The target is Mu-like prophage FluMu protein C from Haemophilus influenzae: MAHYFGGKSFYLPAGDKIKEALRDAQIYQEFNGKNVPDLIKKYRLSESTIYAILRNQRTLQRKRHQMDFNFS

The starting design is a 91-residue minibinder: SLEGIKLAIIYFIEEALLEKGMDELAEKFVREVDEDEDNAYEIARRYVEAIGSPEALEVFEEMVNLPDDADPNEVLEAGLRLKEAIKKALQ

Co-folded model of the target and the binder:
């Protein structure tokens, strides 16, 4: 496959987005309302990035819940 | 950081509104901030003032005055106090 010959040229943009989406979802799943400093340390992300992720993930979860309600 | 403090303020104001079922107001607040980030603190102040909680406004101003190097634990604790003060005022 081309990826083992060219390093990043194989399939990078979609794979990187998937890894980040999984990371962000995991951060939100681990968030308990009081552990932002722990998430900063564990994921080696800035305080601002953690709050941005938490806000974005909350929005996504609420839209998914609303969509489920509309189809039930 | 100052950016982290700002995003925390926005996060906890929105959270308080959402937890009280004020989804449309929460969406309007975030949209205003996203469209005018240079005035994020003034926009947030207007919303906290409109809520009418002296306690919430006091915590909001405390957060705005935190230094760039404030401990993330301190930012989080103040943000939780801001959220709870807003929720209390909204019944």
């Amino acid at each position: 496959m081309a990826h083992y010959f060219g390093g990043k040229s194989f399939y990078l943009p979609a794979g990187d987005k998937i890894k980040e989406a999984l990371r962000d979802a995991q951060i939100y799943q681990e968030f308990n309302g009081k552990n932002v400093p722990d998430l900063i340390k564990k994921y080696r992300l800035s305080e601002s990035t953690i709050y941005a992720i938490l806000r974005n993930q909350r929005t996504l979860q609420r839209k998914r819940h609303q969509m489920d309600f509309n189809f039930s | 950081s100052l950016e982290g403090i700002k995003l925390a303020i926005i996060y906890f104001i929105e959270e308080a509104l959402l937890e009280k079922g004020m989804d449309e107001l929460a969406e309007k607040f975030v949209r205003e901030v996203d469209e005018d980030e240079d005035n994020a603190y003034e926009i947030a102040r207007r919303y906290v003032e409109a809520i009418g909680s002296p306690e919430a406004l006091e915590v909001f101003e405390e957060m705005v005055n935190l230094p760039d190097d404030a401990d993330p634990n301190e930012v989080l604790e103040a943000g939780l106090r801001l959220k709870e003060a807003i929720k209390k005022a909204l019944q």

The site is mostly helical. Binder helix 1 lies along the target's Ser48, Tyr51 and Leu54, while acidic side chains from helices 1 and 2 meet a positive row of Arg55, Arg58 and Arg62. Binder helix 5 covers a patch formed by target Lys34, Val36, Pro37, Ile40 and Glu47. All structures and binding outcomes here come from prediction, not measurement. Each variant is built on the best design so far, called the parent sequence, and compared with it.

## Variant 1: G4Y + N73F

G4Y + N73F is predicted to be strongly deleterious. In the parent, binder Gly4 only grazes target Glu47, Ser48 and Tyr51, and binder Asn73 rests on Pro37. The variant cannot be placed reliably on the target. A ring may not fit where glycine sat, but the two mutations cannot be judged separately. Neither is kept.

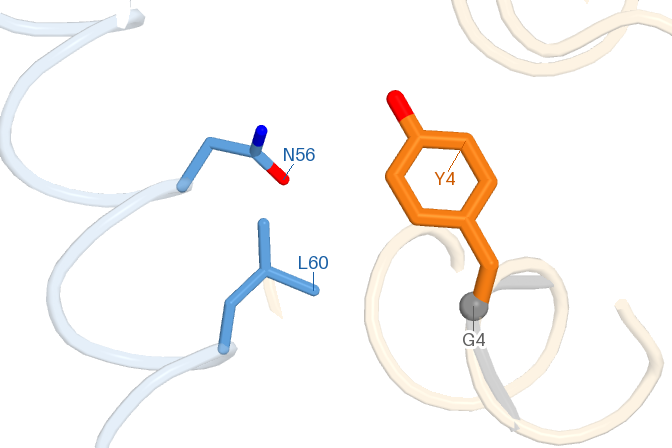
G4Y with target Asn56 and Leu60, the old binder overlaid on the new pose (old side chain gray, new one orange, target residues blue). Here and below, any dashes link polar atoms that lie close in one sampled model; the discussion ignores those that don't recur across predictions.

## Variant 2: I10V + L18E

With I10V + L18E, predicted affinity falls sharply and the parent stays. Binder Ile10 brushes target Arg55, while Leu18 lies against Arg58 and Arg62. Both mutations remove nonpolar surface from helix 1, which may matter, but there is no trustworthy pose to confirm it.

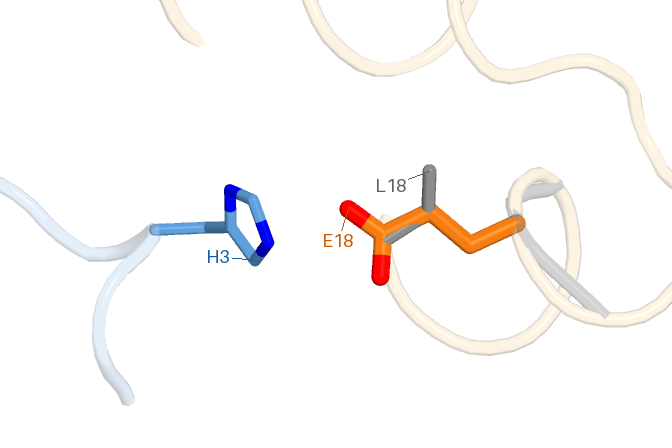
L18E with target His3, the old binder overlaid on the new pose.

## Variant 3: S1R + E15Y + P72K

The predicted effect of S1R + E15Y + P72K is strongly negative, so all three are dropped. The parent's Ser1 backbone hydrogen-bonds to target Glu47, its Glu15 pairs with Arg58, and its Pro72 sits against Pro37, Ile40 and Glu47. The variant's placement is uncertain, though removing an acid and adding two positive charges plausibly suits this arginine-rich site poorly.

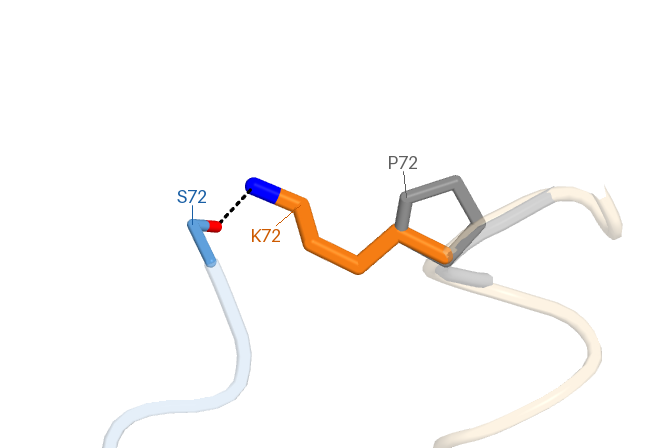
P72K with target Ser72, the old binder overlaid on the new pose.

## Variant 4: G4K + D23Q

G4K + D23Q is predicted to be highly damaging and is discarded. It puts a long side chain at binder position 4 and removes the charge behind Asp23's salt bridge to target Arg62. Either could be responsible, and no dependable pose emerges to distinguish them.

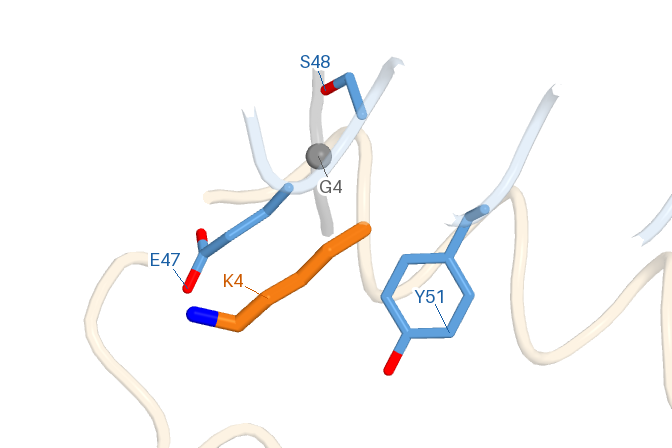
G4K with target Glu47, Ser48 and Tyr51.

## Variant 5: G4A + L76E

The modelled interaction gets weaker with G4A + L76E, leaving the parent unchanged. Binder Ala4 now presses on target Glu47 and Ser48. Glu76 gives up leucine's contact with target Pro37 but hydrogen-bonds to the backbone of Asn35 and Val36. Helix 1 gains some packing, while binder Pro72 loses Pro37 and Val75 loses Glu47. Even a methyl at position 4 may shift how the binder sits.

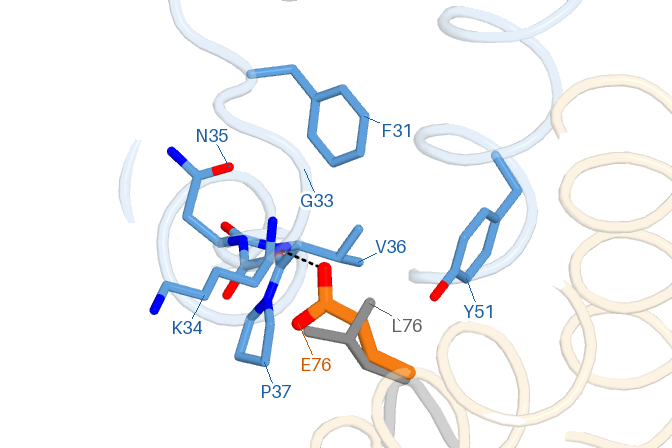
L76E with target Lys34, Asn35, Val36, Pro37 and nearby residues.

## Variant 6: Y11F + L76E

Y11F + L76E is predicted to be beneficial and becomes the parent sequence. Binder Phe11 retains tyrosine's packing against target Tyr51, Leu54, Arg55 and Arg58, reaches Phe31, and hydrogen-bonds to Arg58 through its backbone. Binder Glu76 again bonds to the target backbone, and Ile10 settles against Arg55.

A ring without a hydroxyl plausibly suits these aromatic and aliphatic neighbours. Since L76E also appears in variant 5, the difference lies in gaining Phe11, keeping Gly4, or both.

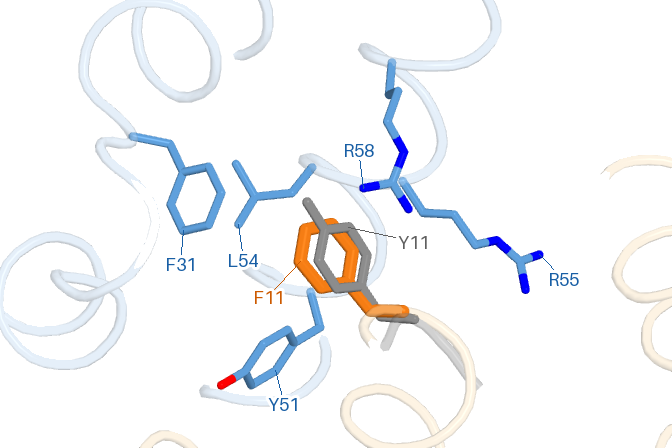
Y11F with target Phe31, Tyr51, Leu54, Arg55 and Arg58.

## Variant 7: G4S + L18E + L80I

Predicted affinity falls steeply for G4S + L18E + L80I, which is not kept. Binder Ser4 hydrogen-bonds to the backbone of target Ser48, Glu18 forms salt bridges with Arg58 and Arg62, and Ile80 touches Lys34 as leucine did. However, binder Ser1 and Glu3 let go of Glu47 and Ser48, and Asp23 loses Arg62. The new bonds look attractive but may come at the expense of existing ones.

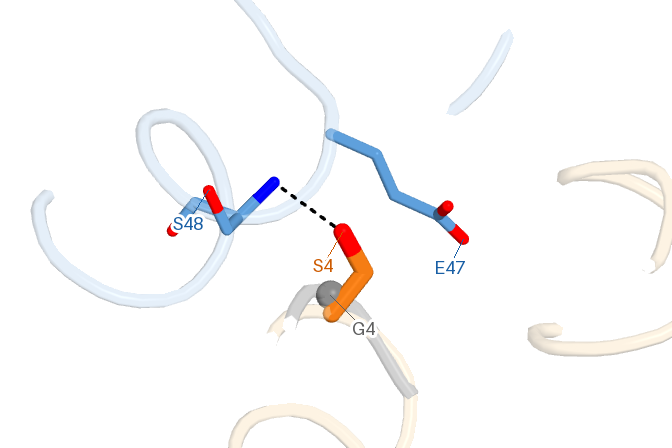
G4S with target Glu47 and Ser48.

## Variant 8: L7N + F12W + N73Y

For L7N + F12W + N73Y, the predicted effect is positive, and all three are carried forward. Each keeps its packing partner and adds a hydrogen bond. Binder Asn7 bonds to the backbone of target Ser48, Trp12 to Tyr51, and Tyr73 to Asp38 while still resting on Pro37. Adding polar bonds without sacrificing packing is a likely explanation, though no single mutation can take the credit.

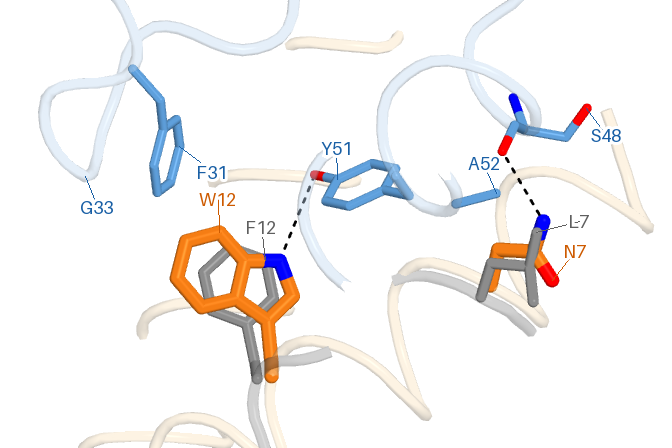
L7N + F12W with target Phe31, Gly33, Ser48, Tyr51 and Ala52.

## Variant 9: F11E + L80N

F11E + L80N is predicted to be severely deleterious, and the parent stands. Binder Phe11 fills the patch around target Phe31, Tyr51 and Leu54, while Leu80 leans on Lys34. The variant has no reliable bound arrangement. Despite the nearby arginines, a carboxylate is probably a poor substitute for that ring, although L80N may contribute too.

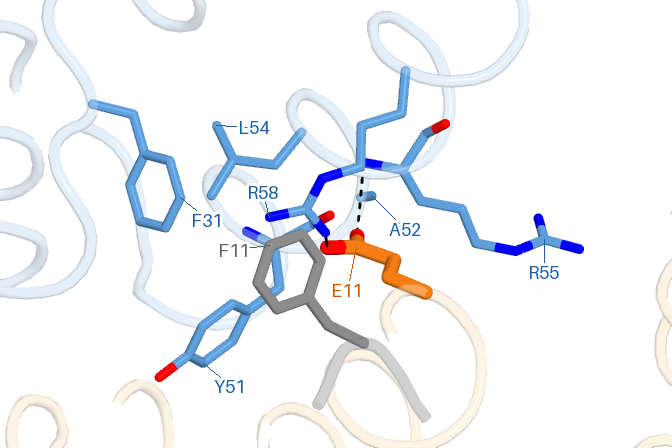
F11E with target Phe31, Tyr51, Ala52, Leu54, Arg55 and Arg58.

## Variant 10: L18S + D68E + L80I

L18S + D68E + L80I is predicted to be neutral and is not adopted. Binder Ser18 replaces packing against target Arg58 and Arg62 with hydrogen bonds, Ile80 stays on Lys34, and position 68 has no lasting contact either way. Gains and losses elsewhere may cancel. The binder's Ser1 and Glu3 contacts disappear here too, so their loss alone is unlikely to explain variant 7.

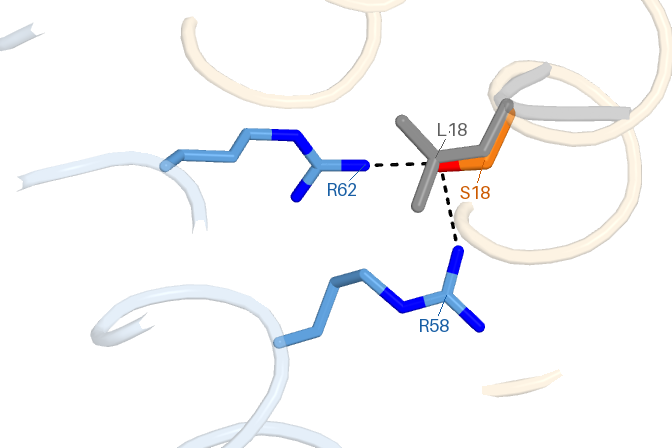
L18S with target Arg58 and Arg62, the old binder overlaid on the new pose.

## Variant 11: E27D + V30T

With E27D + V30T, the modelled interaction gets stronger, giving a new parent sequence. Binder Glu27 had no stable partner, whereas the shorter Asp27 forms a salt bridge with target Arg62. Thr30, like valine, only skims target Arg55, but binder Glu14 now packs and pairs with that arginine. Fuller pairing of the positive row probably accounts for the joint gain.

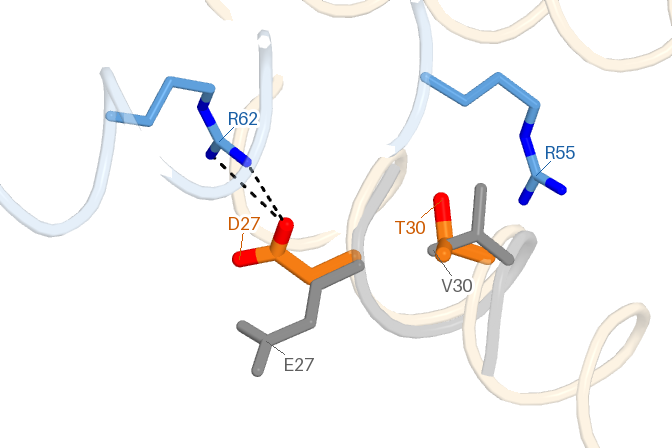
E27D + V30T with target Arg55 and Arg62.

## Variant 12: G4S + T30R

G4S + T30R is predicted to be damaging, so the parent is retained. Binder Ser4 again bonds to the backbone of target Ser48. Binder Arg30 hydrogen-bonds to target Thr59 but brings its positive charge close to Arg55. The binder's Ser1 and Glu3 contacts vanish, as does Tyr73's bond to Asp38. Crowding at position 4, charge repulsion, or both could be at work.

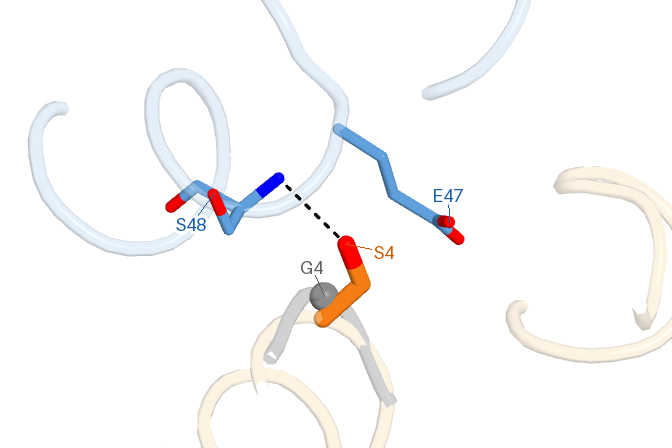
G4S with target Glu47 and Ser48.

## Variant 13: V33E + E76M

Predicted affinity is essentially unchanged by V33E + E76M, and neither is carried forward. Binder position 33 loses only a marginal contact with target Arg55. Met76 trades glutamate's hydrogen bonds for packing along target Lys34 to Pro37, while binder Tyr73 loses its bond to Asp38 and Glu14 its packing against Arg55. This stretch of the target seems to accept either polar or nonpolar contact.

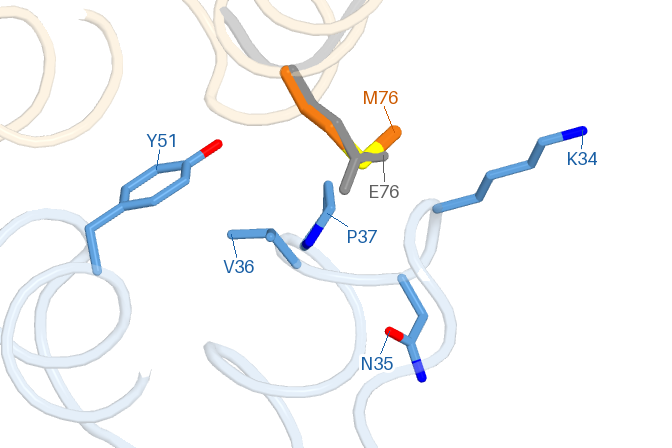
E76M with target Lys34, Asn35, Val36, Pro37 and Tyr51.

## Variant 14: E14S + D34Y

The modelled interaction gets much weaker with E14S + D34Y, which is dropped. In the parent, binder Glu14 pairs with target Arg55 and Arg58, and Asp34 with Arg55. Ser14 makes no lasting contact, Tyr34 touches target Phe5 instead, and binder Phe11 loses its packing against Arg58. Stripping these arginines of acidic partners is the likely cause.

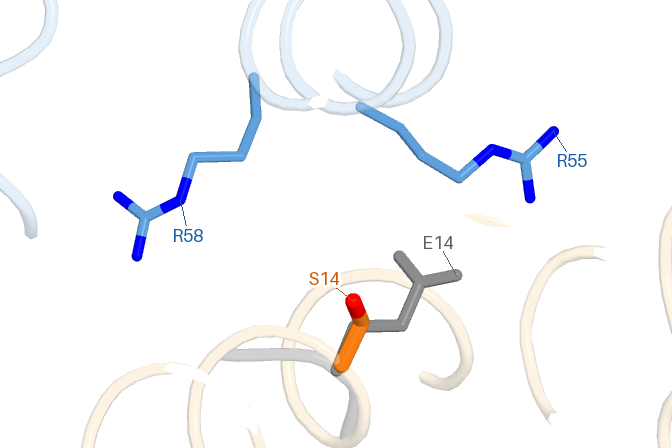
E14S with target Arg55 and Arg58.

## What the predictions favor

The best design carries L7N + Y11F + F12W + E27D + V30T + N73Y + L76E. Its interface is confidently modelled and predicted to be far better than the starting one.

Its sequence is: SLEGIKNAIIFWIEEALLEKGMDELADKFTREVDEDEDNAYEIARRYVEAIGSPEALEVFEEMVNLPDDADPYEVEEAGLRLKEAIKKALQ

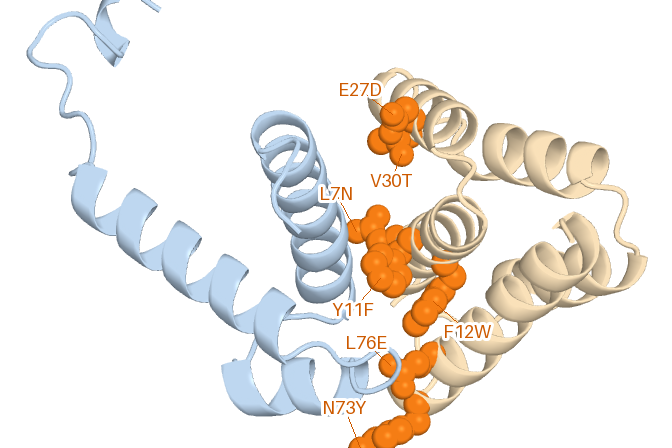
The whole final complex, with the target pale blue, the binder pale orange, and side chains that differ from the start as orange spheres.

The predictions favor an aromatic centre on binder helix 1, with Phe11 against target Phe31, Tyr51 and Leu54, and Trp12 bonded to Tyr51. Beside it, they favor acids at binder positions 14, 15, 23, 27 and 34 to pair with target Arg55, Arg58 and Arg62. Hydrogen bonds complete the interface, from binder Asn7 to Ser48, Tyr73 to Asp38, and Glu76 to the backbone of Asn35 and Val36, with binder Pro72 and Leu80 supplying nearby packing. In the combinations tried, methionine at 76, serine at 18 and isoleucine at 80 appear tolerated.

They also favor keeping binder Gly4, since every variant with a side chain there fares worse. They disfavor variants that put glutamate at 11 or 18, remove the paired acids, or place positive charge near target Arg55. Because the mutations all come in combinations, each preference at a single position remains an inference.